A binder for the addiction module toxin RelE, from unclassified Candidatus Aminicenantes, faces a surface of mixed chemistry. Hydrophobic side chains on strands and loops lie among lysines, arginines and aspartates, so the binder has to cover the greasy parts while leaving the charges with water or a partner. All structures and outcomes here come from computation, and none has been measured in an experiment.

The target: MAYSLIWNEGVLKDLKSLDHKTARSLVDSVKSRLAGDPLGLGKPLKGIFKGLYRYRHGDYRVIFALDRADKKVIILYIRHRSEAYRER

The starting binder: GEEEEEEDEEELSEEEQRRMLIELLPYMQNFVNWLEKKIEAAASGGGEGSESELDTLRSVAPIVRNLASMFERRLARLERR

This is the structural model for those sequences.
């Protein structure tokens, strides 16, 4: 059985600012793949992000928490691989 | 990319991890606030949620709150070092 998905509202807002086809592809991937096997498809983050997981879909990374007891995947944050800022 | 330009968050420097955490933490804090408001609304009878939705909100909120608190402490430790 797939895990239930809980979406941070901030993530849903970010998805609305993406190209609709891209956003739908990401959401579909999370629903049809990640939710079915979050431990197999998610990679545990290390260091300061220890306790969270990462799922890659194309150029996007989905940061999520996992509630194994109630079978919930909690989508906390998304980021595009190359949101280039000139921080220097 | 296959150029390995970046994307190995496990190998990020302390400064890069700090930047990412600074961006992540407000998302989590806002989510906790949103969850707590939804729980309060459902508990006070202002919401229309089912018992299942309230149970879900109550199970998720402490998870996100605990994670946010943990990341606040980790960020504080980076700033002290």
């Amino acid at each position: 059985m797939a895990y239930s998905l809980i979406w941070n509202e901030g993530v849903l807002k970010d998805l609305k600012s993406l190209d609709h086809k891209t956003a739908r592809s990401l959401v579909d991937s999370v629903k049809s793949r990640l939710a079915g096997d979050p431990l197999g498809l998610g990679k545990p983050l290390k260091g300061i992000f220890k306790g969270l997981y990462r799922y890659r879909h194309g150029d996007y990374r989905v940061i999520f928490a996992l509630d194994r007891a109630d079978k919930k995947v909690i989508i906390l944050y998304i980021r595009h691989r190359s949101e280039a800022y000139r921080e220097r | 990319g296959e150029e390995e330009e970046e994307e190995d968050e496990e190998e990020l420097s302390e400064e890069e991890q700090r930047r990412m955490l600074i961006e992540l933490l407000p998302y989590m804090q806002n989510f906790v606030n949103w969850l707590e408001k939804k729980i309060e609304a459902a508990a006070s009878g202002g919401g229309e949620g089912s018992e299942s939705e309230l149970d879900t909100l109550r199970s998720v909120a402490p998870i996100v709150r605990n994670l946010a608190s943990m990341f606040e402490r980790r960020l504080a430790r980076l700033e002290r070092r």

The binder has 81 residues, arranged as an acidic leading loop and two helices. Each step changes the best design so far, and its changes carry forward only if the result is superior.

## Step 1: F71H

Binder F71, in the second helix, rests against target F49 and L52. With histidine there, the design is predicted to bind worse. H71 reaches the same residues, so the likely cost is placing a more polar ring on a hydrophobic patch.

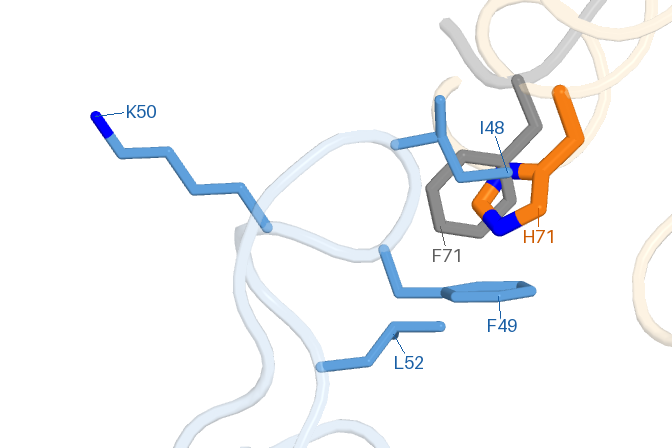
F71H, with the old side chain in gray, the new one in orange, and target I48, F49, K50 and L52 in blue. Only one of the repeated predictions is pictured each time, with dashes for its possible hydrogen bonds; some don't hold up in repeat predictions, and the text doesn't count them.

## Step 2: R65S, N66S and F71H

The same histidine comes with serines in place of R65 and N66, second-helix residues with no lasting target contact. The modelled interface deteriorates. H71 now hydrogen-bonds to the backbone of target I48 and touches L52, but leaves F49. The serines add no contacts, and the new bond apparently cannot rescue the combination.

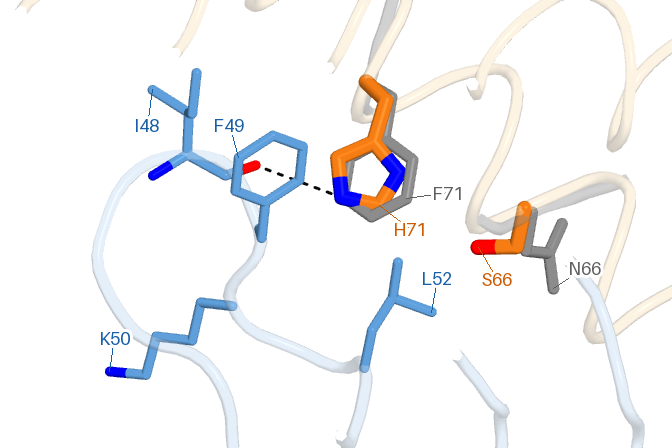
F71H and N66S, with target I48, F49, K50 and L52.

## Step 3: E9D, V60F and R74W

Binder E9, in the loop, forms a salt bridge with target R54. On the second helix, V60 meets target I6, K72 and I74, while R74 hydrogen-bonds to the backbone of target I48 and K50. This variant is far inferior by the score, and it cannot be placed reliably on the target. Crowding at position 60 and lost hydrogen bonds at 74 are both plausible causes.

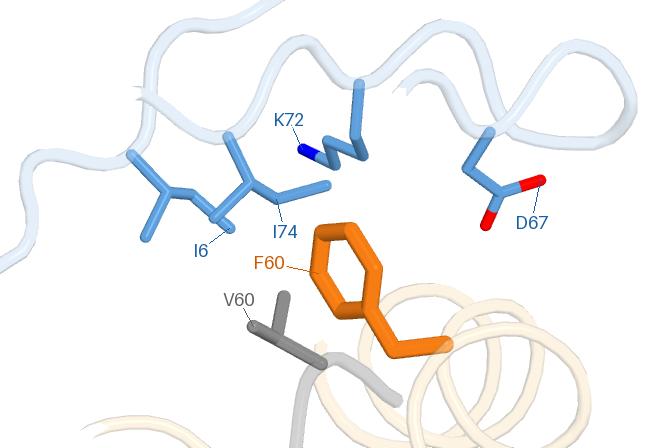
V60F beside target I6, D67, K72 and I74.

## Step 4: E9L, Y27A and M70F

Binder Y27, in the first helix, lies against target G10, D14 and Y77 and hydrogen-bonds to D14. Binder E9 pairs with target R54, and M70 grazes target K50. Together these changes are expected to reduce affinity. A27 keeps only a backbone hydrogen bond to target N8, L9 touches R54 without a charge to pair, and F70 remains peripheral. Losing either the tyrosine or the salt bridge could explain the result.

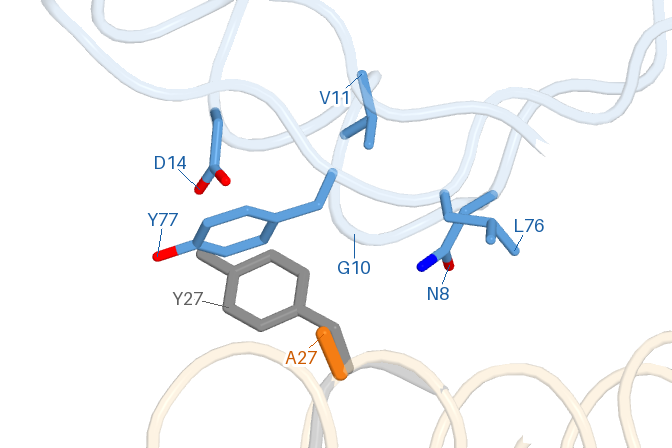
Y27A among target N8, G10, D14 and Y77.

## Step 5: E7Q, L24I and N33P

In the binder's loop, E7 skims target S82. In its first helix, L24 contacts target F49 and Y77, and N33 has no regular partner. The score is essentially unchanged, so the starting design stays. I24 preserves the leucine's contacts, while binder E10 gains a salt bridge to target K43 and binder M28 reaches target L76. These gains may offset the strain of a proline in a helix.

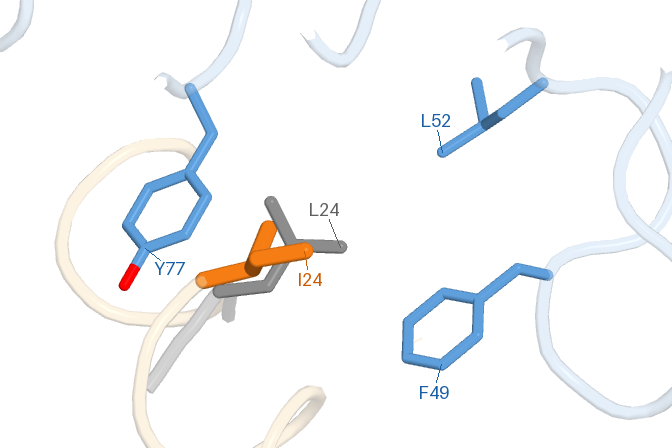
L24I next to target F49, L52 and Y77.

## Step 6: Q17N, Y27N and M28I

All three sit in the first helix: Q17 against target I48, Y27 by target D14 and Y77, and M28 just within reach of target L76. The variant is predicted to bind worse. N17 adds contact with target F49, but I28 has no stable partner and N27 retains only the backbone bond to target N8. As with alanine, the missing ring is a likely contributor.

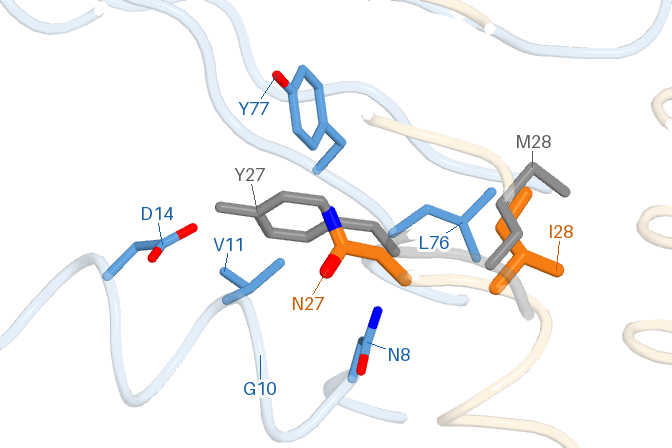
Y27N and M28I, with target N8, D14, L76 and Y77.

## Step 7: F71L

Leucine replaces the binder phenylalanine that lies on target F49 and L52. The modelled interface improves, and F71L carries forward. L71 only brushes target I48, F49 and L52, while binder M28 settles against target L76. The lighter contact does not itself explain the gain. Perhaps a smaller side chain that stays hydrophobic, unlike histidine, lets the helices seat better.

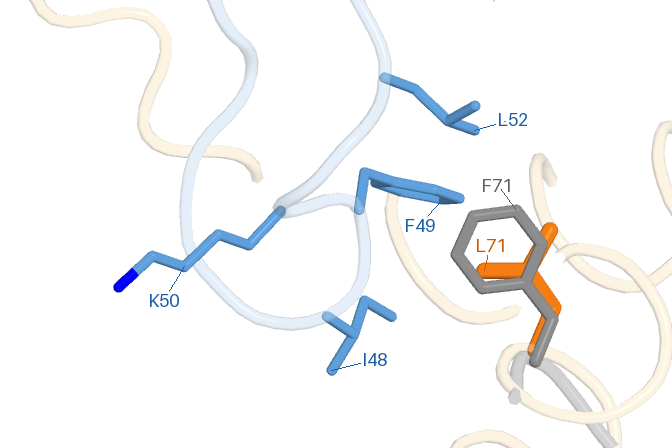
F71L beside target I48, F49, K50 and L52.

## Step 8: E23M, F31Y and L71I

On the first helix, E23 hydrogen-bonds to target Y77 but sits near the like charge of target E83, and F31 nestles among target W7, N8, I74 and L76. Binder L71 lightly meets the patch around target F49. Predicted binding is far worse, with no dependable pose. The added hydroxyl at position 31 may fit poorly in a largely hydrophobic site, though the other changes could share the blame.

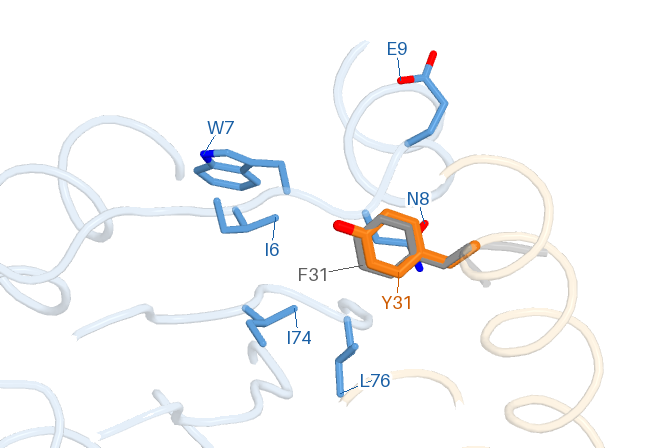
F31Y laid onto the earlier design's pose, with target W7, N8, I74 and L76.

## Step 9: L71P

Binder L71, in light contact with target I48, F49 and L52, becomes proline. The modelled interface deteriorates sharply. P71 holds no contact and the binder shifts, separating its F31 from target W7, its W34 from target E9 and its V60 from target I6. Proline lacks the backbone NH that a helix needs, so a distorted second helix could explain these distant losses.

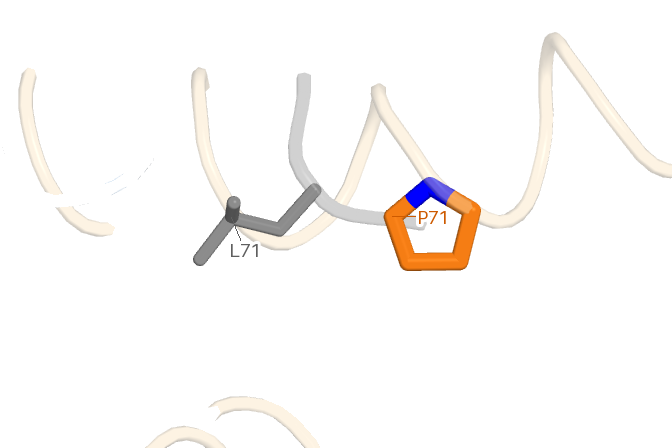
L71P, with the old binder laid onto the new pose and no target residue near enough to draw.

## Step 10: E16D, I22R and L78A

Binder E16 and I22, in the first helix, make no sustained target contact, and L78, late in the second, only grazes target I48. The result is superior by the score, and all three changes are kept. The new residues are just as detached, although binder R74 now also leans on target K50. The contacts offer little explanation, and no single change can take the credit.

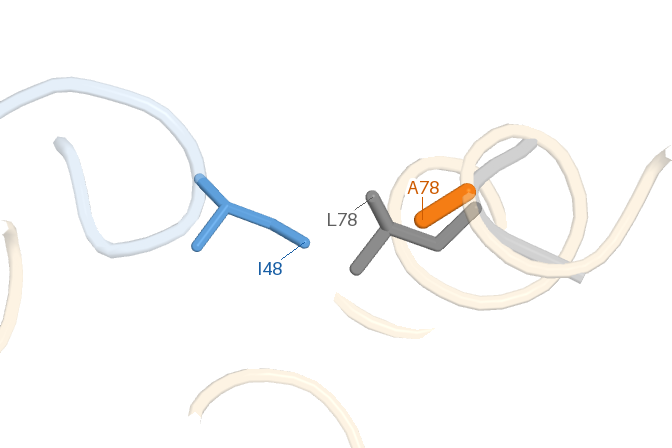
L78A near target I48.

## Step 11: M20Y, F31S and R74F

Binder M20, in the first helix, touches target F49, I63 and R79. F31 fills the site by target W7 and L76, and R74 bonds to the target backbone at I48 and K50. The changes are expected to reduce affinity greatly, and no trustworthy pose emerges. Serine cannot fill a ring's space and phenylalanine cannot make arginine's hydrogen bonds, so several anchors may fail at once.

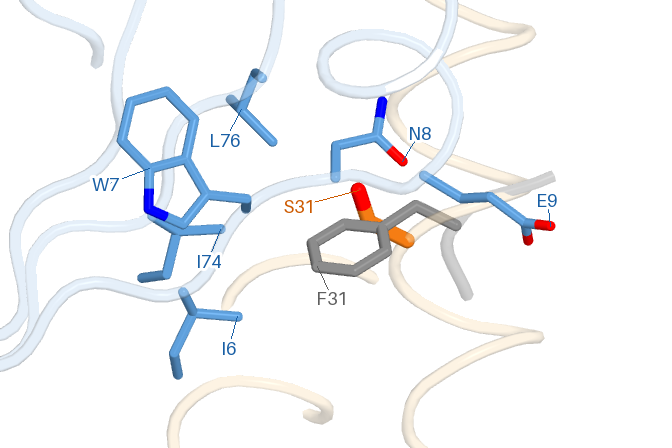
F31S among target W7, N8, I74 and L76.

## Step 12: L67I

Binder L67, in the second helix, sits against target G51. Its isomer proves inferior by the score. I67 contacts target L52 instead, binder S59 loses a hydrogen bond to target D70, and binder V64 leaves target L76. Branching closer to the backbone probably alters how this helix lies on the target.

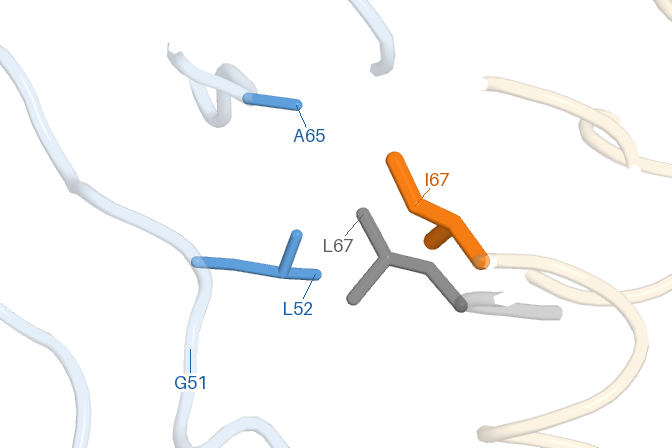
L67I with target G51, L52 and A65.

## Step 13: E9I, Y27L and L71G

In the best design so far, binder E9 touches target F49 and pairs with R79, Y27 bonds to target D14, and L71 rests on target L52. The variant is predicted to bind much worse. I9 contacts target F49, R54 and I63 without a salt bridge. L27 keeps target N8 and Y77 but loses G10 and D14, and G71 has no steady partner. These losses probably add up, and glycine may also loosen the helix.

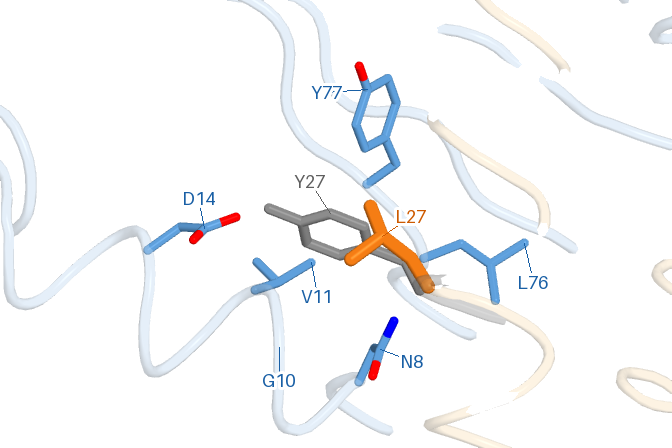
Y27L beside target N8, G10, D14 and Y77.

## Step 14: R19A, E23N and L24I

In the first helix, R19 now has no persistent partner, while E23 and L24 both touch target Y77, E23 with a hydrogen bond. This set is expected to enhance affinity and carries forward.

N23 and I24 stay on Y77, without the hydrogen bond, and A19 lies against target Y85 and R86. Binder L12 and D16 also reach Y85, and binder E15 forms a salt bridge with R86, although Q17 leaves target I48 and M20 leaves target R79. Removing a long positive side chain may let R86 and its neighbor approach, but R19A is not tested alone.

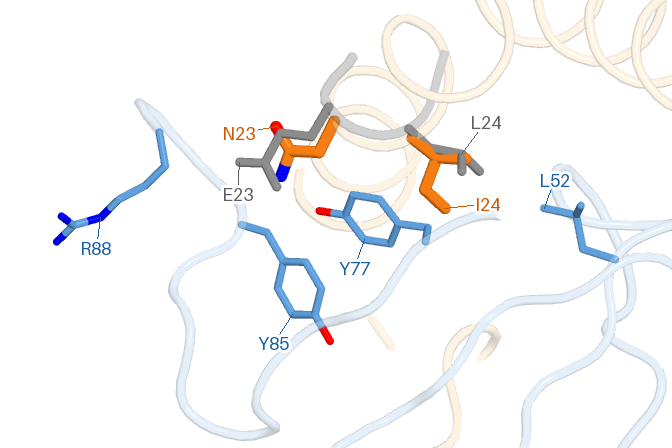
E23N and L24I, with target L52, Y77, Y85 and R88.

## Step 15: M20L

Binder M20 now spans target F49, I63 and Y85. Leucine leaves predicted binding about level, so methionine stays. L20 keeps only F49, and the binder's E15 and A19 lose their respective links to target R86 and Y85. A salt bridge gained between binder E9 and target R79 may compensate.

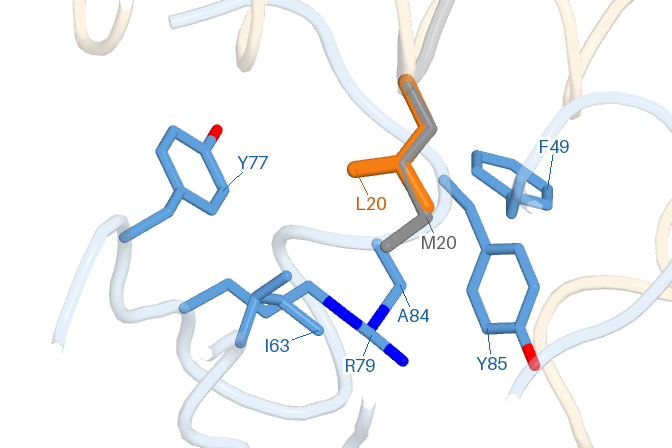
M20L among target F49, I63, R79 and Y85.

## Step 16: E5D, L21T and Y27V

Binder E5, in the loop, skims target R81. First-helix L21 covers target I48 and F49, and Y27 occupies its site by target D14. The modelled interface deteriorates badly. D5 gains a salt bridge to target R56, but T21 keeps only I48 and V27 only target Y77. Lost packing is a likely cause, and both threonine and valine are relatively poor helix formers.

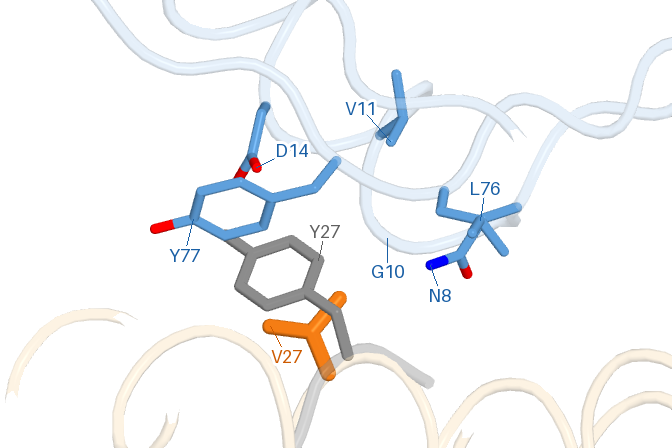
Y27V with target N8, G10, D14 and Y77.

## Step 17: F31Q, S59Y and I63R

Binder F31 sits among target W7, N8, I74 and L76. On the second helix, S59 brushes target D67, D70 and K72, and binder I63 lies on target D67 and I74. The variant is far inferior by the score, and its placement is too uncertain to read contacts from. Putting polar side chains at two hydrophobic positions beside target I74 is a plausible reason.

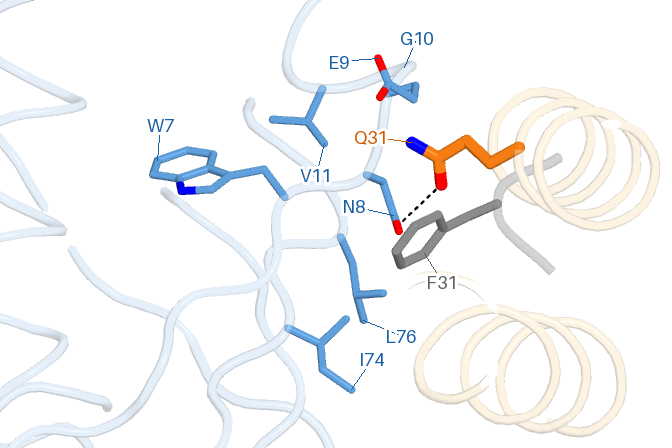
F31Q beside target W7, N8, I74 and L76.

## The resulting design

The best design overall comes from step 14 and is predicted to bind far better than the start, with a confidently modelled interface. It carries E16D, R19A, I22R, E23N, L24I, F71L and L78A.

Its sequence: GEEEEEEDEEELSEEDQRAMLRNILPYMQNFVNWLEKKIEAAASGGGEGSESELDTLRSVAPIVRNLASMLERRLARAERR

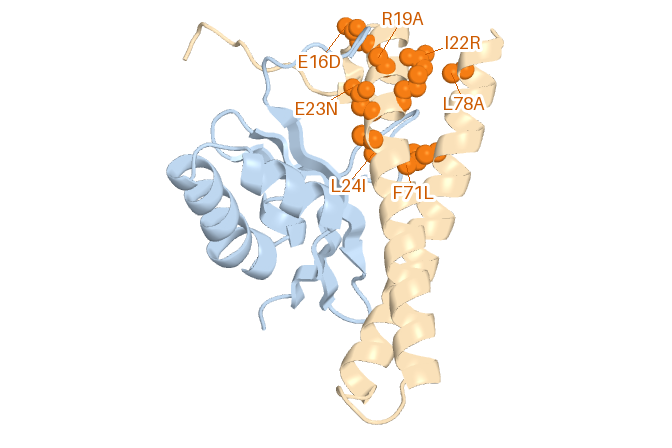
The final complex, with the target in pale blue, the binder in pale orange and the side chains that differ from the start as orange spheres.

## What this target wants

On the first helix, the predictions favor keeping Y27, which combines ring packing with a hydrogen bond to target D14, and F31, which fills the site by target W7, I74 and L76. Every variant replacing either fares worse, though always alongside other changes. Hydrophobic residues at binder positions 20, 21 and 24 cover target I48, F49 and Y77, with some tolerance for similar side chains at 20 and 24.

On the second helix, they favor leucine over isoleucine at 67, and leucine over phenylalanine, histidine or proline at 71. The best design also retains the compact hydrophobic V60 and I63 against target I74, and R74 for hydrogen bonds to the target backbone.

Around the rim, the favored design pairs its acidic E6, D8, E9, E15 and D16 with target K43, R54, R56 and R86, and has a small alanine at 19 beside target Y85 and R86. The predictions argue against stripping the aromatic anchors, making the hydrophobic contacts polar, or putting helix breakers in the contact face of the second helix.